Scientist: The target is a PTS EIIA type-2 domain-containing protein from Bacteria, and the binder is a nanobody, numbered sequentially along the chain shown.
Target sequence: MKIDEILKKESVIPDLAGKNKPEVIKEMAQCLKKNNIIKNDQALFETLMEREKLGSTGIGENVAIPHGKSDEVTKIITVFARSLNGVDFESLDQKPVHFVCMVIAPAHSTGQHLKVLARISRLFKNQGLREGVLKSENSDAIYSILLEEDSKFI
Starting nanobody: QVQLVESGGGSVQAGGSLRLSCAASGRTFSSLNFAWFRQAPGKERENVAVITSIGGRPYYAESVKGRFTISRDNAKNTVYLQMNSLKPEDTAVYYCAAGNVEPILSGYKEGMSYWGQGTQVTVSS

Folding the sequences together gives this model.
């Protein structure tokens, strides 16, 4: 499943205001509500925070991939956000997070979202992509770089 | 192909300690993510602890944080679970599992390709 199938241009946040895990997850859930993708951003926030209790999705190399299921979506959707200053996401490597990709799957998903998580993780192993996203002028430039790098995967 | 063999299970009184070992054979040990899972009677198999190949801090289920420690010895191709301050609710069959190199999947059973046969841990009050 390619990034352009699950990420809308409007769901790219060029600079997060949140400074820590709860603030960032709340801000990204509110983005989905603002874009009329979900109605109950508080319920989504709680679901995502519950998942974080099992182990931080800040997996290292400045990347976090918060994820959860919602009955408000019929297909996998994502929100991508950059933090120029860095977020304390309780990352496994104890470093700040600059790239957050939130993944929301339908409530009855049978694991297709796990393939999406793996794809995002592989994308952000590319240091050139990480540097390019940080240097991008705006959300449109971020979106374009993400799609360009993703197009190199089968 | 990777084969995983758990050992070190047994019976212990509450407050006691056990150390589980998982000997891995076959493919390159250092490239695998490892996890311990457990399954109590009548319950679903749950993740207990994860140690990834990328060298990040191990992570643990909330119910075992501060009591259990996962570690790996690349020279011996062995993963360990040190279990301290054991409680009756820790009674379960413990499984060693290994999977792909994507760290984000290491806490999910669907991200594991190889499983041991399990070792019983019984904690009496």
């Amino acid at each position: 499943m390619k990034i352009d199938e699950i990420l809308k241009k409007e769901s790219v946040i060029p600079d997060l205001a949140g400074k820590n895990k709860p603030e960032v997850i709340k801000e990204m859930a509110q983005c989905l509500k603002k874009n009329n993708i979900i109605k109950n951003d508080q319920a989504l926030f709680e679901t995502l925070m519950e998942r974080e209790k099992l182990g931080s999705t800040g997996i290292g190399e400045n990347v976090a991939i918060p994820h959860g299921k919602s009955d408000e979506v019929t297909k996998i959707i994502t929100v991508f956000a950059r933090s120029l200053n860095g977020v304390d996401f309780e990352s496994l490597d104890q470093k700040p997070v600059h790239f957050v990709c939130m993944v929301i799957a339908p409530a009855h998903s049978t694991g297709q979202h796990l393939k999406v998580l793996a794809r995002i993780s592989r994308l952000f192993k590319n240091q050139g992509l990480r540097e390019g996203v940080l240097k991008s002028e705006n959300s449109d430039a971020i979106y374009s770089i993400l799609l360009e790098e993703d197009s190199k995967f089968i | 192909q990777v084969q995983l063999v758990e050992s070190g299970g047994g019976s212990v009184q509450a407050g006691g300690s056990l150390r589980l070992s998982c000997a891995a054979s076959g493919r390159t040990f250092s490239s695998l993510n490892f996890a311990w899972f457990r399954q109590a009677p009548g319950k679903e198999r749950e993740n207990v602890a994860v140690i990834t190949s990328i060298g990040g801090r191990p992570y643990y289920a909330e119910s075992v944080k501060g009591r259990f420690t996962i570690s790996r010895d690349n020279a011996k191709n062995t993963v360990y679970l040190q279990m301290n301050s054991l409680k009756p609710e820790d009674t379960a069959v413990y499984y060693c599992a290994a999977g792909n190199v994507e760290p984000i999947l290491s806490g999910y059973k669907e991200g594991m390709s190889y499983w041991g046969q399990g070792t019983q841990v019984t904690v009496s009050s």
Structures and outcomes here are all computed by a model; nothing is measured.

Scientist: The first mutant is G56M/Y59T, both in the nanobody's CDR2 loop. What do the old residues do, and how does the mutant fare?

Colleague: In the starting design, Tyr59 lies against the target's Leu54, Gly55 and Leu92, while Gly56 only grazes Leu92. The double mutant ranks better, so both replacements carry forward. Met56 now rests on the target's Ile59 and Leu92. Thr59 keeps Gly55 and Leu92 but gives up Leu54, and the nanobody's Lys65 gains a hydrogen bond to the backbone of the target's Lys53. A likely reason is that methionine adds greasy surface where glycine has no side chain, though the two replacements aren't separated.

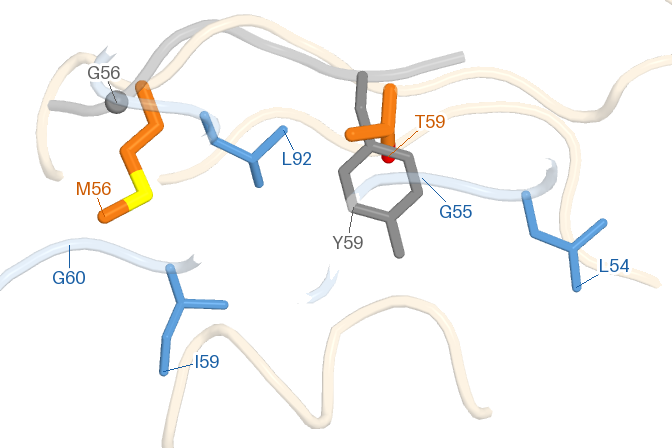
Close-up of G56M/Y59T with the old side chains in gray, the new ones in orange and the target's Leu54, Gly55, Ile59, Gly60 and Leu92 in blue. The close-ups each come from a single predicted structure, whose polar contacts are dashed; the discussion ignores those that don't recur across predictions.

Scientist: Next is M56I/E102W, which changes the new Met56 and also Glu102 in CDR3. What is at stake?

Colleague: Met56 covers the target's Ile59 and Leu92. Glu102 sits against Ala118, Ser121 and Arg122, with a hydrogen bond to Ser121 and a salt bridge to Lys125. With both replaced, computed binding goes down by a large margin, and the incumbent stays. The model can't place this mutant with confidence, so its new contacts can't be read. Tryptophan has no negative charge to offer Lys125, which probably hurts, but the share due to M56I is unknown.

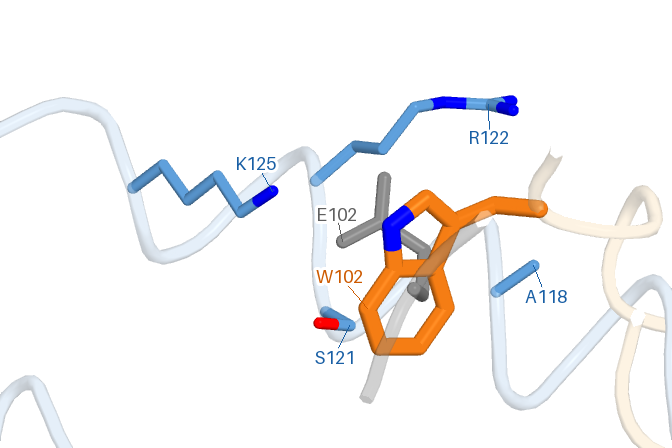
Close-up of E102W, laid onto the earlier design's pose, with the target's Ala118, Ser121, Arg122 and Lys125.

Scientist: Then G107F, a single replacement in CDR3. Does Gly107 touch anything?

Colleague: Nothing on the target steadily. With phenylalanine there, the modelled interface improves greatly, and G107F joins the incumbent. Phe107 lies over the target's Leu54 and Gly55, and the nanobody's framework residue Asn47 now reaches Leu54 too. There are losses: Lys65 drops its hydrogen bond to the Lys53 backbone, and Glu110 loses its contact with Leu114. The likely gain is a large hydrophobic ring covering a surface that glycine left bare.

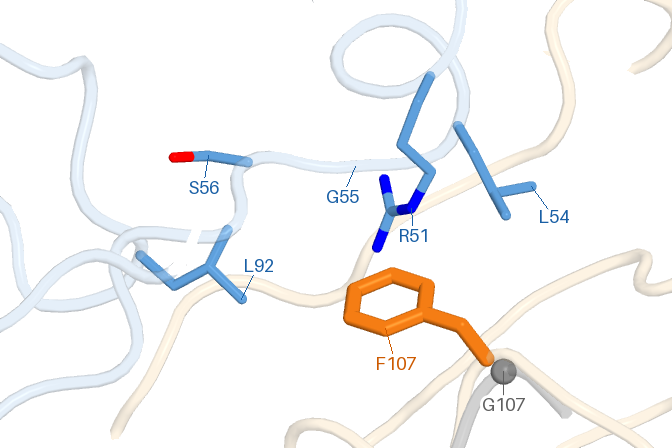
Close-up of G107F with the target's Arg51, Leu54, Gly55, Ser56 and Leu92.

Scientist: The following mutant, F107L/Y108W, alters that new phenylalanine and its neighbour. What does Tyr108 contribute?

Colleague: Tyr108 hydrogen-bonds to the target's Arg51 and His67 and rests against both, as well as Leu114. Phe107 covers Leu54 and Gly55. The double mutant comes out far behind in the prediction, so the incumbent keeps Phe107 and Tyr108. No reliable placement emerges for the mutant. Tryptophan is bulkier than tyrosine and lacks its hydroxyl, a plausible handicap beside Arg51 and His67, but this pair can't say which replacement does the damage.

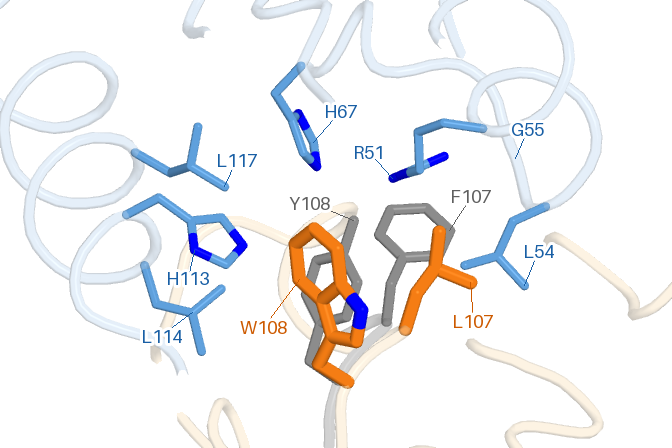
Close-up of F107L/Y108W, laid onto the earlier design's pose, with the target's Arg51, Leu54, Gly55, His67, His113, Leu114 and Leu117.

Scientist: What about P103I, also in CDR3?

Colleague: Pro103 makes no steady contact with the target. The mutant ranks better, and Ile103 is carried forward. The new side chain makes light contact with the target's Ile59 and Leu92. Both are hydrophobic, so a little extra greasy contact probably helps, although such a light touch may not be the whole explanation.

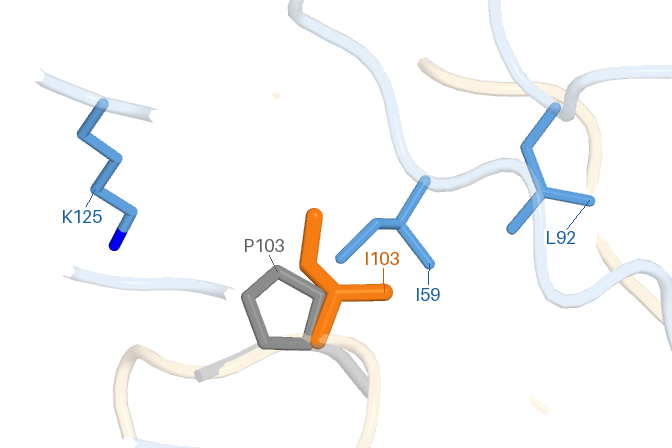
Close-up of P103I with the target's Ile59, Leu92 and Lys125.

Scientist: Now I104Y/Y108R, two CDR3 replacements. Where does Ile104 sit?

Colleague: Ile104 nestles among the target's Thr57, Ile59, His67 and Leu117. Tyr108 has the Arg51 and His67 hydrogen bonds described earlier, plus its contact with Leu114. Replacing both makes the modelled interface deteriorate severely, and the incumbent is unchanged. The mutant has no trustworthy pose. Arginine would bring a positive charge to a site already next to the target's Arg51, so repulsion is a reasonable guess, but I104Y may be equally to blame.

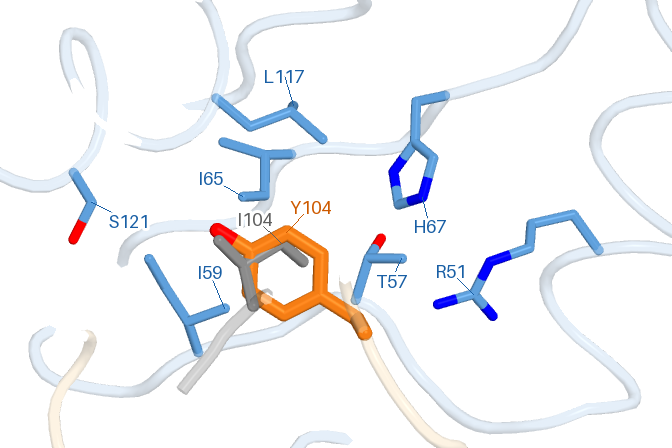
Close-up of I104Y with the target's Arg51, Thr57, Ile59, Ile65, His67, Leu117 and Ser121.

Scientist: E102D/F107E is next. Aspartate keeps the charge of Glu102, while glutamate puts a charge where Phe107 was. How does that go?

Colleague: The incumbent's Glu102 holds its salt bridge to Lys125, its hydrogen bond to Ser121 and its contacts with Ala118 and Arg122; Phe107 covers Leu54 and Gly55. The mutant ranks far worse, and neither replacement is kept. Its interface isn't placed confidently. Glutamate swaps a hydrophobic ring for a charged group over Leu54, which is likely costly. Whether the shorter aspartate also matters can't be told from this pair.

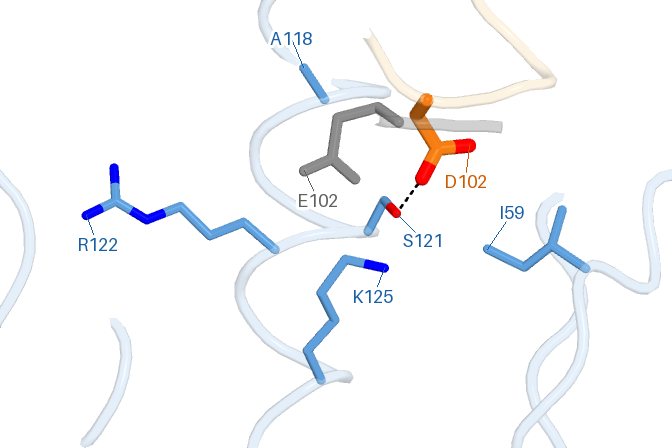
Close-up of E102D with the target's Ile59, Ala118, Ser121, Arg122 and Lys125.

Scientist: Consider I54S/M112L, one replacement in CDR2 and one in CDR3. Do the old residues meet the target?

Colleague: Neither Ile54 nor Met112 has a steady target contact. Computed binding goes up, and Ser54 and Leu112 both enter the incumbent. The new residues don't meet the target either, so the contacts don't explain the gain, and nothing shows which replacement earns it. An effect within the nanobody itself is possible, but that is conjecture.

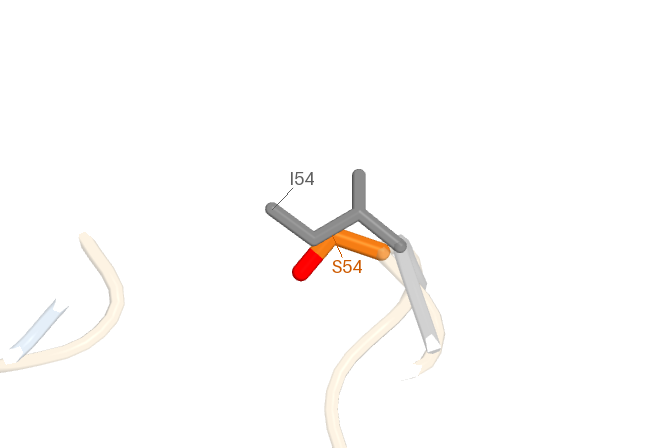
Close-up of I54S, with no target residue close enough to be drawn.

Scientist: Here is F107L by itself, without a change at Tyr108. What happens?

Colleague: Phe107 is the residue lying over the target's Leu54 and Gly55. Leucine in its place ranks far worse, so phenylalanine stays. Leu107 still comes near Arg51, Leu54 and Gly55, but only lightly. Both side chains are hydrophobic, so greasiness alone isn't enough; the likely shortfall is the broad aromatic ring. This also shows that F107L is harmful without Y108W, which leaves the effect of Y108W open.

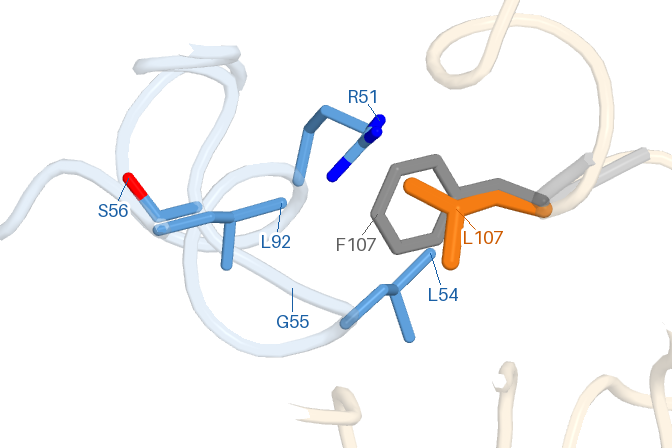
Close-up of F107L with the target's Arg51, Leu54, Gly55, Ser56 and Leu92.

Scientist: And I104F alone, trading a branched side chain for a ring?

Colleague: Ile104 starts from its contacts with Thr57, Ile59, His67 and Leu117. The mutant comes out far behind in the prediction, and Ile104 remains. Oddly, Phe104 keeps all four contacts and adds Ile65 and Ser121. The losses are elsewhere: the nanobody's Arg57 drops its hydrogen bond to the target's Gln94, Glu102 loses Arg122, and Leu105 loses Ala118. Probably the larger ring fits only by disturbing its neighbours, so more contact at one position doesn't mean a better interface.

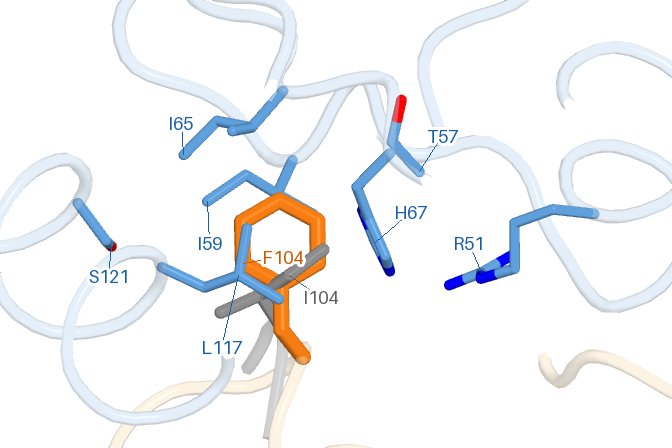
Close-up of I104F with the target's Arg51, Thr57, Ile59, Ile65, His67, Leu117 and Ser121.

Scientist: Next, E110V in CDR3. Is Glu110 doing much?

Colleague: Very little that shows: it just brushes the target's Leu114. Yet the mutant ranks far worse, and Glu110 is retained. The pose is too uncertain to read any contact for Val110. A valine beside a leucine looks harmless on paper, so the contacts don't account for the size of this drop. The lost negative charge may matter, but through what partner is unclear.

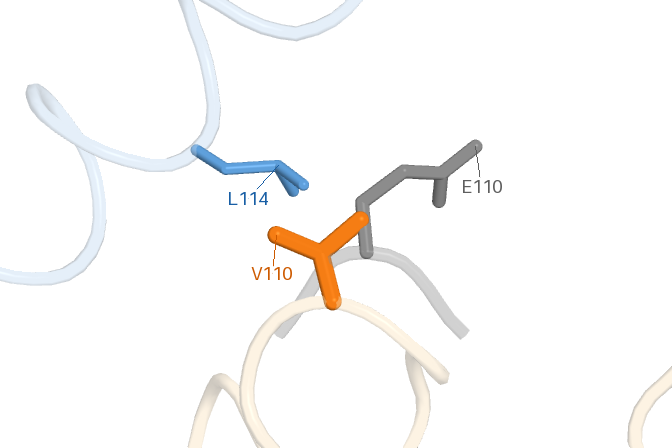
Close-up of E110V with the target's Leu114.

Scientist: I104P returns to the Ile104 site. What changes there?

Colleague: Of isoleucine's contacts with Thr57, Ile59, His67 and Leu117, some are at risk with a smaller, more rigid residue. The modelled interface deteriorates, plainly though not drastically, and Ile104 stays. Pro104 touches Ile59, Leu117 and Ser121 but no longer reaches Thr57 or His67. The likely reason is that proline fills less of this site than isoleucine does.

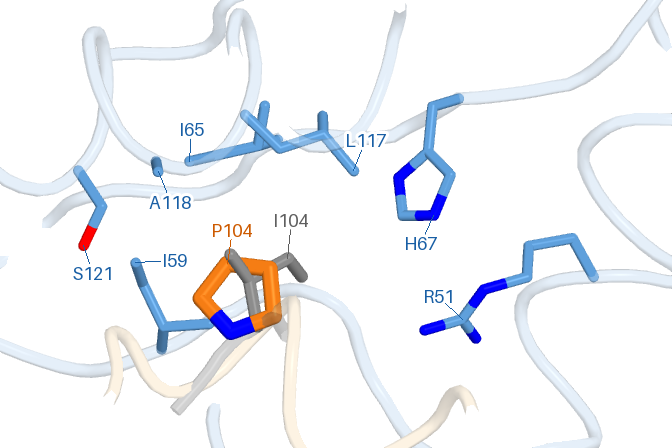
Close-up of I104P with the target's Arg51, Ile59, Ile65, His67, Leu117, Ala118 and Ser121.

Scientist: Then I104L/G111K. Leucine is the same size as isoleucine, so what does the pair do?

Colleague: Ile104 has the same four contacts as before, and Gly111 only skims the target's Leu114. Computed binding drops a long way, and the incumbent holds. There is no dependable pose to inspect. Leucine branches at a different point, so it may not fit where isoleucine does, but lysine arrives at the same time and the blame can't be divided.

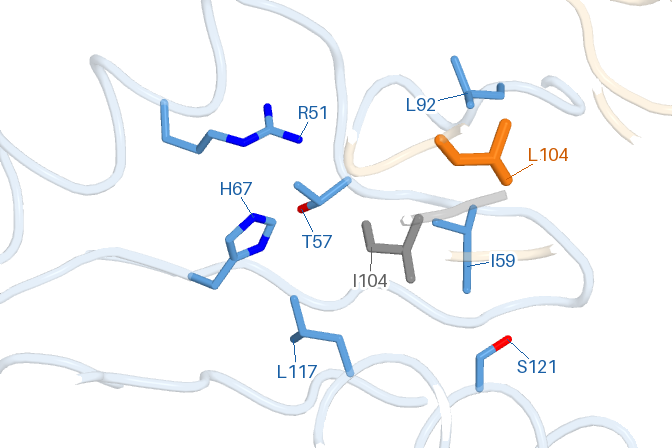
Close-up of I104L with the target's Arg51, Thr57, Ile59, His67, Leu92, Leu117 and Ser121.

Scientist: F107H puts a smaller, more polar ring at position 107. Does it substitute for phenylalanine?

Colleague: Phe107 is still the cover over Leu54 and Gly55. With histidine the mutant ranks far worse, and Phe107 is kept. The model gives no firm placement for His107. A ring by itself evidently doesn't suffice; histidine's polarity is probably a poor match for Leu54.

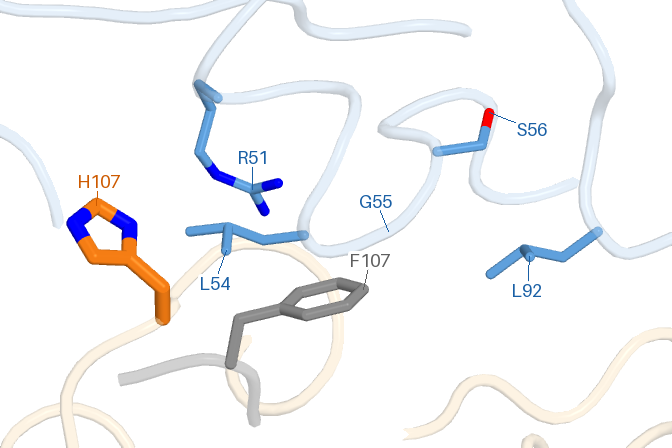
Close-up of F107H with the target's Arg51, Leu54, Gly55, Ser56 and Leu92.

Scientist: What of Y108F/E110K, which removes a hydroxyl and reverses a charge?

Colleague: Tyr108 supplies hydrogen bonds to Arg51 and His67 and contact with Leu114, which Glu110 also brushes. The double mutant falls far behind in the prediction, and neither replacement is adopted. Its binding pose is unresolved. Phenylalanine can't make tyrosine's side-chain hydrogen bonds, a likely cost. E110K may contribute as well, since losing Glu110 to valine is already harmful on its own.

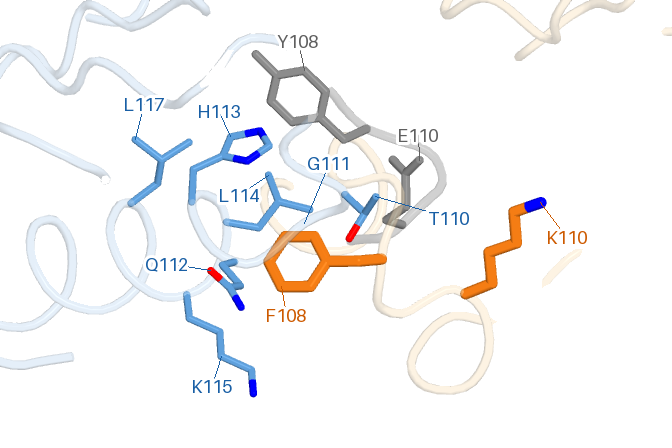
Close-up of Y108F/E110K, laid onto the earlier design's pose, with the target's Thr110, Gly111, Gln112, His113, Leu114, Lys115 and Leu117.

Scientist: And G111Y, which gives Gly111 a large side chain?

Colleague: Gly111 only skims Leu114. The mutant ranks worse, so glycine stays. Tyr111 does settle against Leu114, but Tyr108 loses its contact with Arg51. The new bulk probably disturbs a more valuable neighbour.

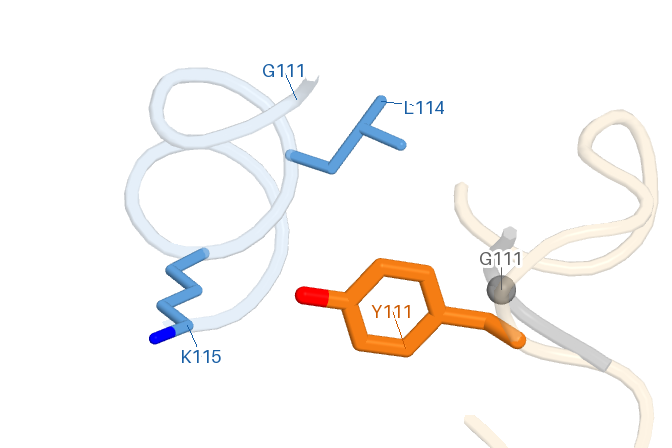
Close-up of G111Y with the target's Gly111, Leu114 and Lys115.

Scientist: Which design finishes as the overall best?

Colleague: The incumbent formed with I54S/M112L. It carries G56M, Y59T, G107F, P103I, I54S and M112L, and it ranks far better than the starting design, with a confidently modelled interface.
Final nanobody: QVQLVESGGGSVQAGGSLRLSCAASGRTFSSLNFAWFRQAPGKERENVAVITSSGMRPTYAESVKGRFTISRDNAKNTVYLQMNSLKPEDTAVYYCAAGNVEIILSFYKEGLSYWGQGTQVTVSS

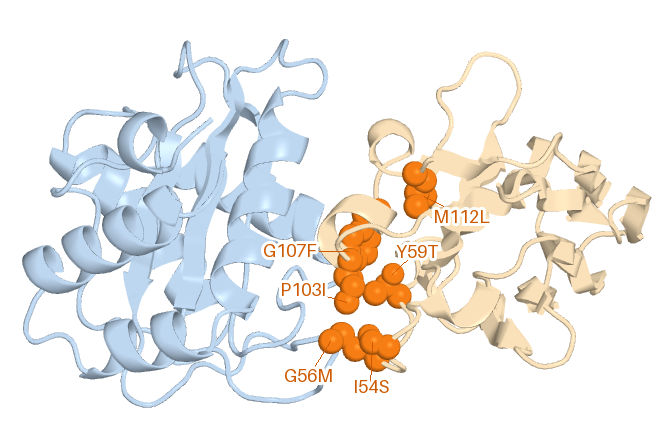
The whole final complex, with the target in pale blue, the nanobody in pale orange and the side chains that differ from the start as orange spheres.

Scientist: So what does this target want from a binder?

Colleague: The predictions favor a CDR3 that combines greasy contact with a few well-placed polar ones. Position 107 gives the clearest lesson: phenylalanine over the target's Leu54 and Gly55 beats glycine, leucine and histidine, each in a direct comparison, so a large, nonpolar ring is favored there. Position 104 wants isoleucine among Thr57, Ile59, His67 and Leu117; proline covers less, and phenylalanine upsets the surroundings. Tyrosine and leucine also appear in failing pairs, without proof of their own effect.

Position 108 seems to want tyrosine, which is both aromatic and able to hydrogen-bond to Arg51 and His67. Position 102 seems to want glutamate, facing Ser121, Arg122 and Lys125. Every mutant at these two sites ranks far worse, but always alongside another replacement, so that advice is provisional.

In CDR2, Met56 and Thr59 meet the surface around Leu92, and Arg57 hydrogen-bonds to Gln94. Ile103 adds a modest hydrophobic touch at Ile59. Keep Glu110, even though its contacts don't show why, and keep position 111 small. Above all, avoid judging a replacement by its own contacts alone: Phe104 and Tyr111 both gain some, and both rank worse.